A nanobody against a Bacillales tyrosine phosphatase domain protein

A leucine at the end of a helix gave this binding site its character, offering a nonpolar surface with a tyrosine and a glutamate nearby. It belonged to the target, a tyrosine specific protein phosphatases domain-containing protein from Bacillales.

The target sequence was: MIHQPPDWDSKFGYSEILKEQLYIGGEDDIDELLYGTIESRNLNGKGSFFESPMPQIDTWIDLRDHRPNNRKIYIPTEVEYFSLPFADGSYIEAEQILPKAKEVLTNKLNNGNRVLVTCHQGRSRSALLVLWYLAETLGSYSEAFKVLKDKRYIIKPDRNFSPFLEEWKRIYL

The starting nanobody was: QLQLVESGGGLVQAGGSMRLSCAASRNISLLIVGWHRQAPGKQRELVAKIYNGLLTYADSVKGRFTISRDNTKNTVYLQMNSLKVEDTAVYYCAAGPNLRDPDYWGQGTQVTVSS

Co-folded model of the target and the binder:
Amino acid sequence: MIHQPPDWDSKFGYSEILKEQLYIGGEDDIDELLYGTIESRNLNGKGSFFESPMPQIDTWIDLRDHRPNNRKIYIPTEVEYFSLPFADGSYIEAEQILPKAKEVLTNKLNNGNRVLVTCHQGRSRSALLVLWYLAETLGSYSEAFKVLKDKRYIIKPDRNFSPFLEEWKRIYL
Amino acid sequence: QLQLVESGGGLVQAGGSMRLSCAASRNISLLIVGWHRQAPGKQRELVAKIYNGLLTYADSVKGRFTISRDNTKNTVYLQMNSLKVEDTAVYYCAAGPNLRDPDYWGQGTQVTVSS
């Protein structure tokens, strides 16, 4: 892997960015938001749908690039799934995908949907997308970064994504 | 259509307090809401904003002004304490999905702070 590993345990969990509306996490954090506890799902294979509370989210935006070892997750019928993949640290792929991901995120949040944004660890690609949304909505990049960092201190967009951050600093003063 | 109506403005002495209200005609809990002001001869400026519990203030009013929301009444408030003559302005409520180009504006309410 050419990217730096995180300085901390990858089991950090998901973070609530906007109360009851927006969550960010890695692939290991999805089950709790979709199905309740992992123990409930494992006991009967139907626990998340049949005996679990309604999912906390109704929309999942999945930014993981397609790899054979990606965690496989069953998606309840009440959750709308968006696969919008790009490789971490690939500016070229991000430039192609990020605008669509931003459009989906914005439209869903404006409609009152409860949205989870994930990548592999919820540190780089997910942070990039959520940061853009917050910078535009709040009208300030510095406020957006502070909000996101305060709620998920482990965020660290890949350094190859810096051109996006510099542009957003200029646009969202 | 969403309508915003400001109220609570008027004349107050320096050092005094005043509370502005922005009543919305329907649910605004998903919107970002801001209080703006325009002093005579000056450009309109953002004073405070609230979005999903996130609160932000202009430096000139930090510690003196408080924005809050009551979703059961579709109303956003601006509590203004320790008022100064330079706080004199028409105060506007604005709302939308973002504050770069708010979709909705109120008519404004005059706040006059006398020395």
């Amino acid at each position: 892997m050419i990217h730096q590993p995180p300085d901390w345990d990858s089991k950090f969990g998901y973070s609530e960015i906007l109360k009851e509306q927006l969550y960010i996490g890695g692939e290991d954090d999805i089950d709790e938001l979709l199905y309740g506890t992992i123990e409930s799902r494992n006991l009967n294979g139907k626990g998340s749908f049949f005996e679990s509370p309604m999912p906390q989210i109704d929309t999942w935006i999945d930014l993981r690039d397609h790899r054979p070892n990606n965690r496989k997750i069953y998606i309840p019928t009440e959750v709308e799934y968006f696969s919008l993949p790009f490789a971490d640290g690939s500016y070229i792929e991000a430039e192609q995908i990020l605008p669509k991901a931003k459009e989906v995120l914005t439209n869903k949040l404006n409609n009152g949907n409860r949205v989870l944004v994930t990548c592999h660890q919820g540190r780089s690609r997910s942070a990039l997308l959520v940061l853009w949304y917050l910078a535009e909505t709040l009208g300030s990049y510095s406020e957006a970064f502070k909000v996101l960092k305060d709620k998920r201190y482990i965020i660290k967009p890949d350094r190859n994504f810096s051109p996006f951050l510099e542009e957003w600093k200029r646009i969202y003063l | 259509q969403l309508q915003l109506v400001e109220s609570g403005g008027g004349l107050v002495q320096a050092g005094g307090s005043m509370r502005l209200s922005c009543a919305a005609s329907r649910n605004i809990s998903l919107l970002i809401v801001g209080w703006h002001r325009q002093a005579p001869g000056k450009q309109r400026e953002l004073v405070a904003k609230i979005y999903n519990g996130l609160l932000t203030y202009a430096d000139s009013v930090k510690g003196r002004f408080t924005i809050s929301r009551d979703n059961t009444k579709n109303t956003v408030y601006l509590q203004m304490n320790s008022l100064k003559v330079e706080d004199t302005a028409v105060y506007y409520c604005a709302a939308g999905p973002n504050l770069r180009d708010p979709d909705y504006w109120g008519q404004g309410t005059q706040v006059t702070v006398s020395s």

All structures, and all judgments of whether a mutation strengthened, weakened or preserved binding, came from computation, not measurement. Residues are numbered sequentially along each chain, not by an antibody scheme.

In the starting model, that leucine, Leu138, lay against the binder's Ile32 in CDR1 and Tyr51 in CDR2. CDR2 supplied most of the interface, with CDR3 reaching target Thr137 and Tyr172. Each variant was compared with the parent sequence, meaning the best design up to that point.

The first variant changed Leu54 to Ile in the binder's CDR2, where the leucine rested on target Val147. Predicted affinity decreased sharply, and the complex could not be modelled with confidence. Isoleucine branches closer to the backbone than leucine and may have fitted poorly, but there were no reliable contacts to confirm this.

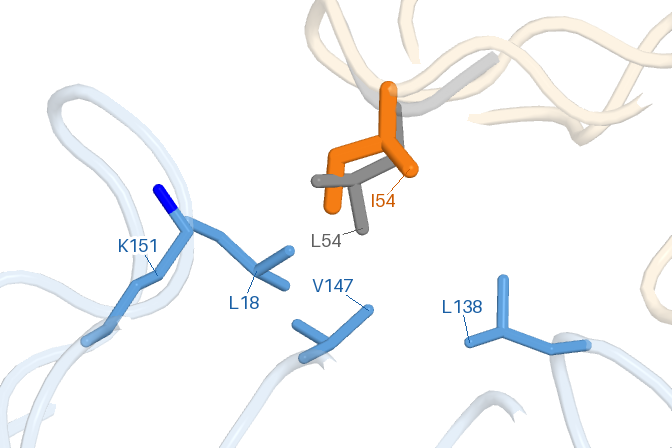
Leu54 to Ile is overlaid on the parent's pose near target Leu18, Leu138, Val147 and Lys151, with the old side chain gray, the new one orange and target residues blue. Here and below, any dashes link polar atoms that lie close in one sampled model; only those that persist from model to model count as bonds in the text.

In CDR3, Asn98 to Thr replaced a side chain that lay against target Thr137. This variant ranked far lower, and no trustworthy binding position emerged. Threonine is also polar, so its shorter reach or its effect on the loop may have mattered, though the cause remained unclear.

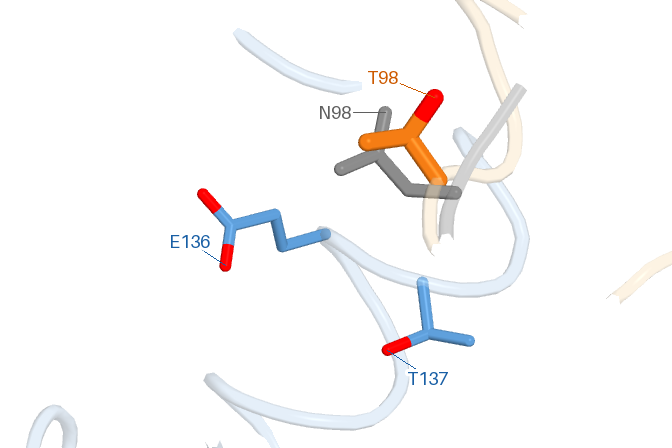
Asn98 to Thr is overlaid on the parent's pose beside target Glu136 and Thr137.

Leu54 to Met put a longer, flexible side chain at the contact with target Val147. The result was a large decrease in predicted affinity. The placement of the nanobody was again uncertain, suggesting that hydrophobic character alone was not enough here.

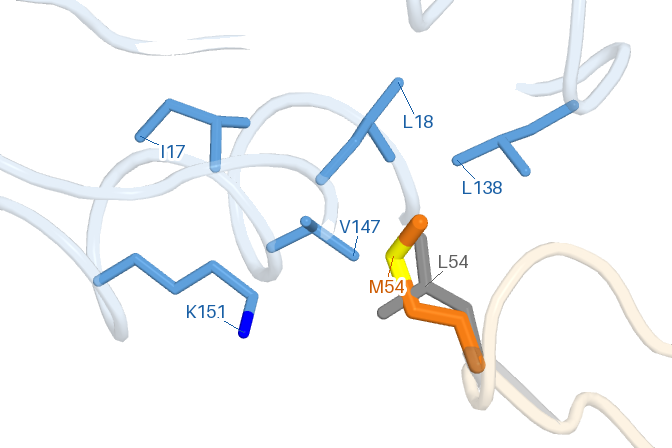
Leu54 to Met is overlaid on the parent's pose near target Leu18, Leu138 and Val147.

Gly53 to Asp added a side chain at a CDR2 position that had no consistent contact with the target. Predicted affinity increased, and this variant became the parent sequence. Asp53 lay against target Lys19 and formed a salt bridge with target Lys151. A negative charge probably suited the space between these lysines.

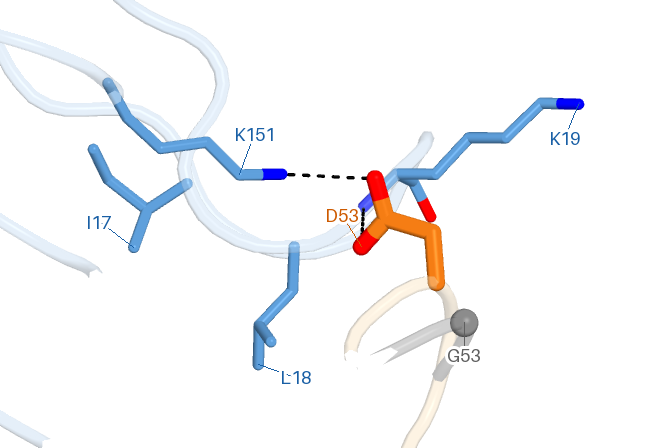
Gly53 to Asp is shown with target Ile17, Leu18, Lys19 and Lys151.

Arg100 to Lys altered a CDR3 residue that only grazed target Ile171 and Tyr172. The ranking was essentially unchanged, and arginine stayed. The lysine brushed Ile171 alone, while elsewhere binder Thr56 lost its hydrogen bond to target Glu143. Neither difference appeared to count for much.

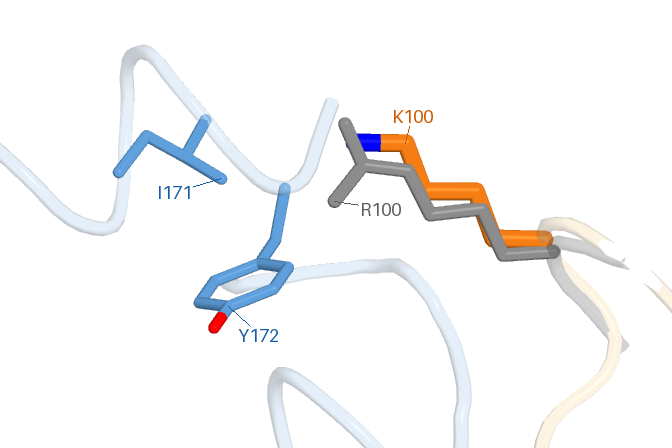
Arg100 to Lys is shown beside target Ile171 and Tyr172.

Asp53 to Gln replaced the binder residue that touched target Lys19 and paired with Lys151. It ranked far below the parent sequence and gave no dependable model of the complex. Glutamine is longer and neutral, so it cannot form the salt bridge. That probably contributed, in keeping with the preference for aspartate over glycine.

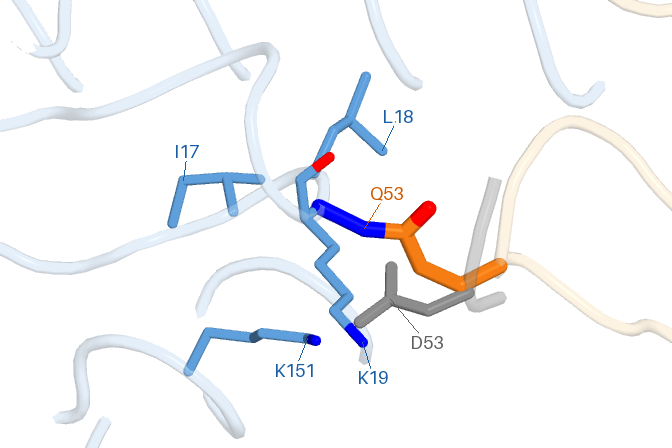
Asp53 to Gln is shown with target Ile17, Leu18, Lys19 and Lys151.

Leu54 to Val shortened a side chain that now touched target Leu18, Leu138 and Val147. Predicted affinity held about steady, and leucine was retained. Valine kept the contacts with Leu138 and Val147 but lost Leu18. Since valine branches as isoleucine does, branching alone could not explain the isoleucine result. Valine's smaller size may have been easier to accommodate, or Asp53, absent from the earlier variants at this position, may have made the interface more tolerant.

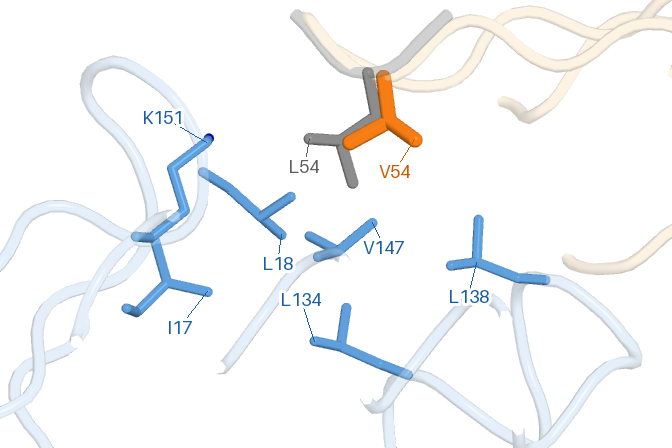
Leu54 to Val is shown among target Leu18, Leu134, Leu138 and Val147.

Further along CDR2, Thr56 to Leu replaced a residue that leaned on target Glu143 and hydrogen bonded to it. The variant ranked higher and was carried forward as the parent sequence. Leu56 gave up the hydrogen bond but stayed against Glu143 and reached target Leu138, while binder Arg100 settled onto target Tyr172. Covering more nonpolar surface probably outweighed a hydrogen bond that water could also supply.

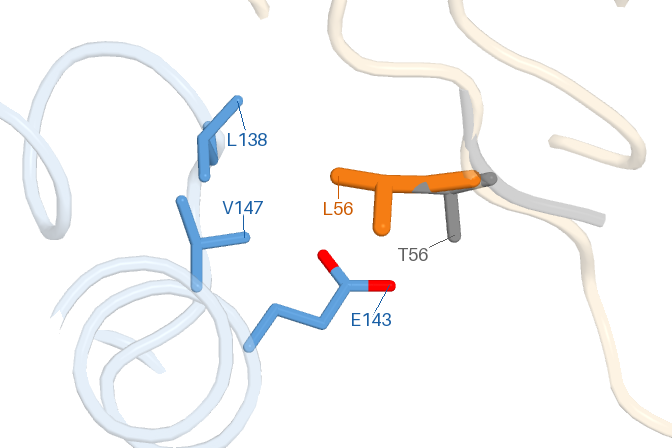
Thr56 to Leu is shown with target Leu138, Glu143 and Val147.

In CDR1, Leu30 to Pro changed the residue that sat on target Gly112. Predicted affinity decreased. Proline lost that contact and only skimmed target Asn110. A glycine leaves its backbone open to a neighboring side chain, and the compact proline ring probably could not reach it, or else bent the loop away.

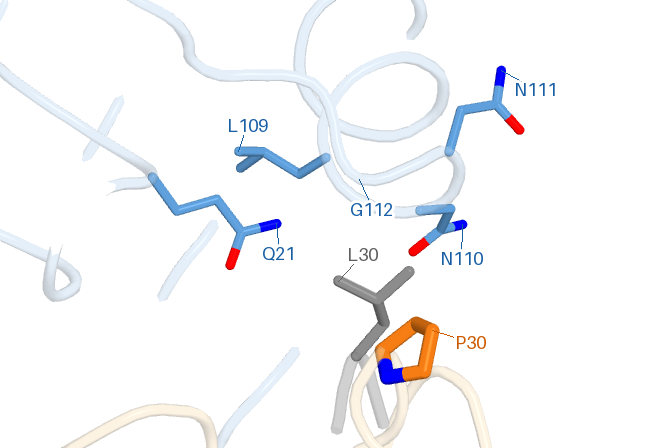
Leu30 to Pro is shown near target Leu109, Asn110, Asn111 and Gly112.

Arg100 to Lys was then made in the parent sequence carrying Leu56, where the arginine rested on target Tyr172. The two designs ranked about level, so the mutation was not kept. Lys100 made no lasting contact with the target, which suggested that this edge of the interface contributed little.

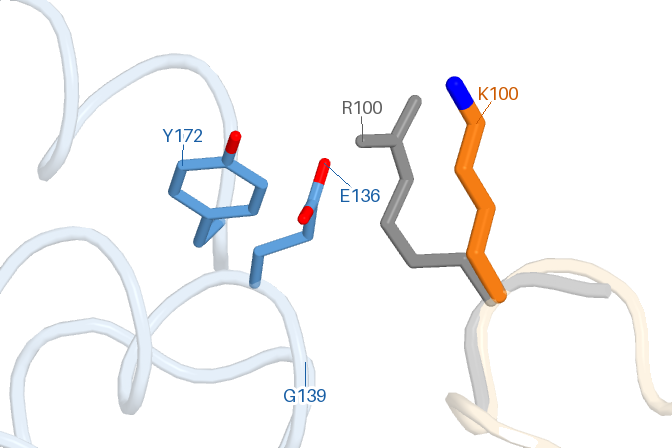
Arg100 to Lys is shown with target Glu136, Gly139 and Tyr172.

Asn52 to Gly removed a CDR2 side chain that lay against target Leu18 and Lys19, at a position that hydrogen bonded to the Lys19 backbone and to target Gln21. Predicted affinity decreased greatly. Glycine retained only a faint touch on Gln21. The lost packing and hydrogen bonds were the likely cause, perhaps along with a looser loop.

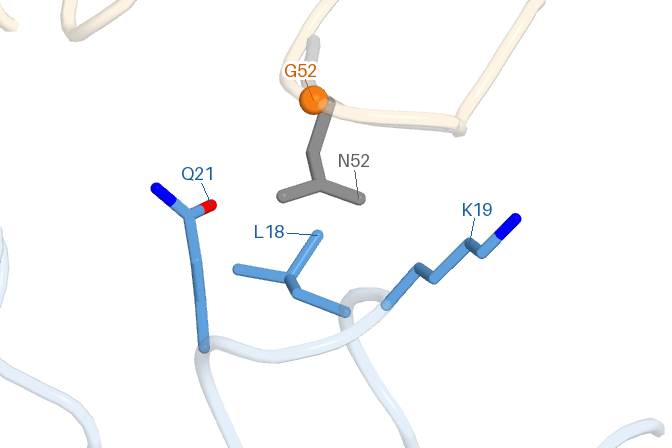
Asn52 to Gly is shown beside target Leu18, Lys19 and Gln21.

Lys49 to Arg exchanged one positive residue for another in CDR2. The lysine formed a salt bridge with target Glu143 and a hydrogen bond to the backbone of target Leu138. This variant ranked much lower. Arginine preserved the salt bridge but not the hydrogen bond, and the binder's Ile32, Tyr51 and Leu56 all lost their packing against Leu138, although its Leu99 gained a contact there. The bulkier charged group seemed to have disturbed the fit around that leucine.

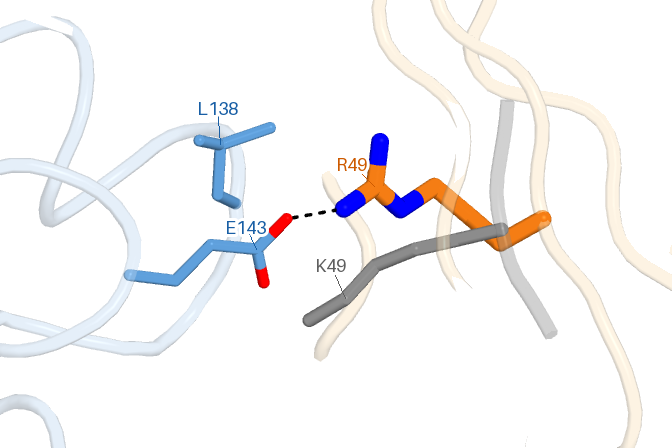
Lys49 to Arg is shown with target Leu138 and Glu143.

Tyr51 to His altered the binder ring that nestled among target Leu18, Tyr133, Thr137 and Leu138 and hydrogen bonded to Tyr133. A steep decrease in predicted affinity followed. Histidine still made a hydrogen bond to Tyr133 and touched both leucines, but it no longer packed against Tyr133 or Thr137, and binder Ile32 came away from Leu138. The smaller, more polar ring probably left this space underfilled.

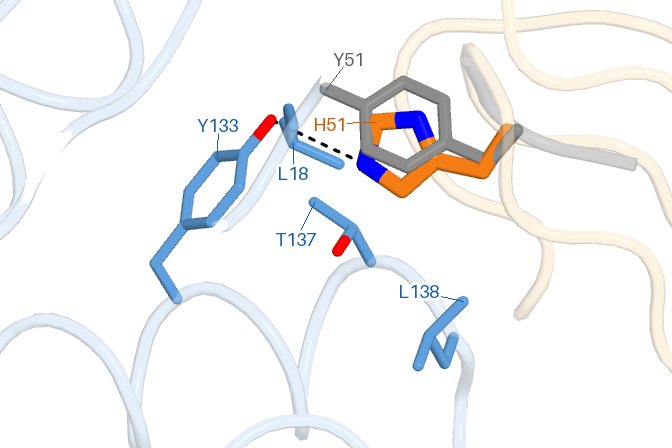
Tyr51 to His is shown among target Leu18, Tyr133, Thr137 and Leu138.

Asn52 to Glu placed a longer, charged side chain where the asparagine met target Leu18, Lys19 and Gln21. It ranked far lower, and the nanobody could not be placed reliably. Extra length and a carboxylate unable to donate hydrogen bonds were plausible reasons, though no contacts were available to support them.

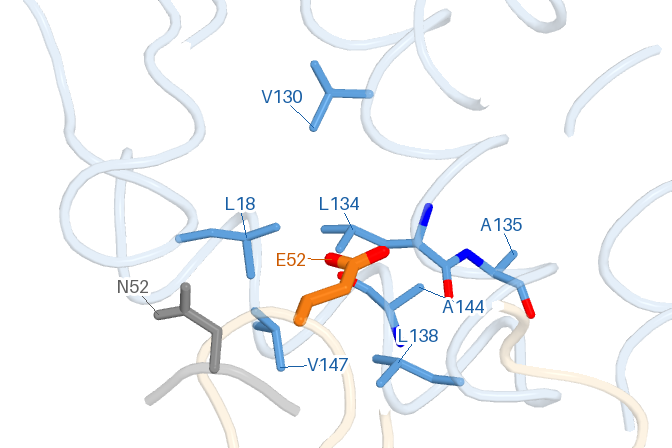
Asn52 to Glu is overlaid on the parent's pose, with target Leu18, Val130, Leu134, Leu138 and Val147 among the residues drawn.

Asn52 to Thr offered the same target residues a small, neutral hydroxyl side chain in place of the amide. Predicted affinity decreased by a wide margin. Threonine made only glancing contact with Leu18, Lys19 and Gln21, without the hydrogen bonds, and binder Tyr51 lost its packing against target Tyr133 and Leu138. Together, the variants at position 52 suggested that asparagine's particular length and amide geometry mattered.

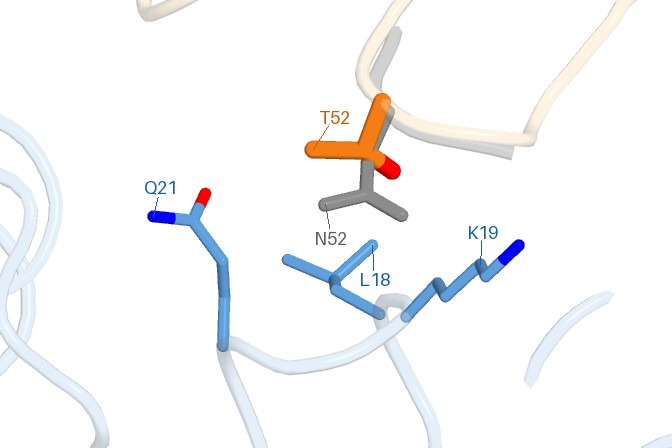
Asn52 to Thr is shown beside target Leu18, Lys19 and Gln21.

In CDR3, Asp103 to Pro changed a residue with no persistent target contact. The variant ranked higher and became the parent sequence. Proline made no steady contact either, so the interface did not explain the gain. It may have stiffened CDR3 in a useful shape, or removing the negative charge may have helped.

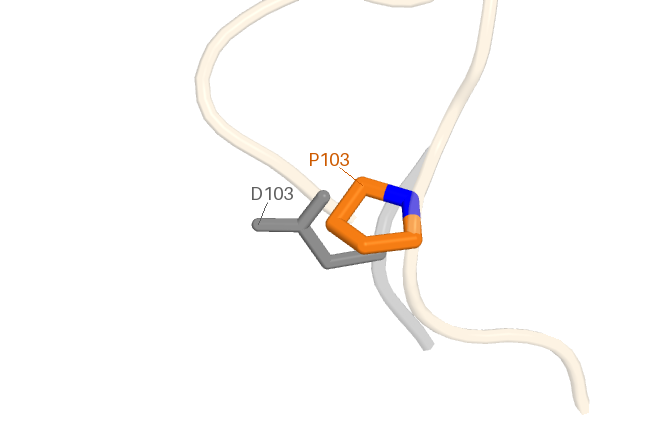
Asp103 to Pro is shown with no target residue close enough to be drawn.

The best design overall combined Gly53 to Asp, Thr56 to Leu and Asp103 to Pro. It ranked far higher than the starting nanobody, and its interface was predicted with confidence.

Its sequence was: QLQLVESGGGLVQAGGSMRLSCAASRNISLLIVGWHRQAPGKQRELVAKIYNDLLLYADSVKGRFTISRDNTKNTVYLQMNSLKVEDTAVYYCAAGPNLRDPPYWGQGTQVTVSS

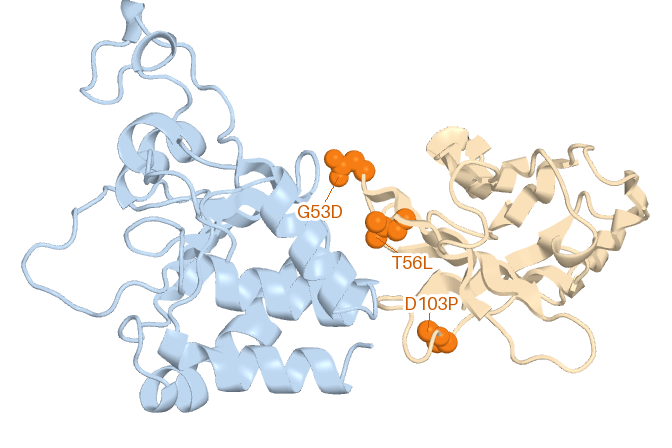
The whole final complex is shown with the target pale blue, the binder pale orange and the side chains that differ from the start as orange spheres.

The predictions favored a binder whose CDR2 covered the target's nonpolar patch of Leu18, Leu138 and Val147 and matched the polar groups around it. That meant lysine at position 49 for target Glu143 and the Leu138 backbone, a full tyrosine ring at 51, asparagine at 52 for the target's Lys19 backbone and Gln21, and aspartate at 53 for target Lys151. Leucine or valine served at 54, and leucine was preferred to threonine at 56. Outside CDR2, the models favored leucine at 30, asparagine at 98 and proline at 103, while position 100 accepted arginine or lysine. Binder Ile32 also helped cover the patch but was never varied.

The predictions argued against replacing the binder's Asn52, removing the charge at 53, shrinking the ring at 51 or putting proline at 30. They also disfavored several seemingly conservative mutations: arginine at 49 and, at least in the starting sequence, threonine at 98 and isoleucine or methionine at 54. In the center of this site, the models called for a matching shape as well as a matching chemical class.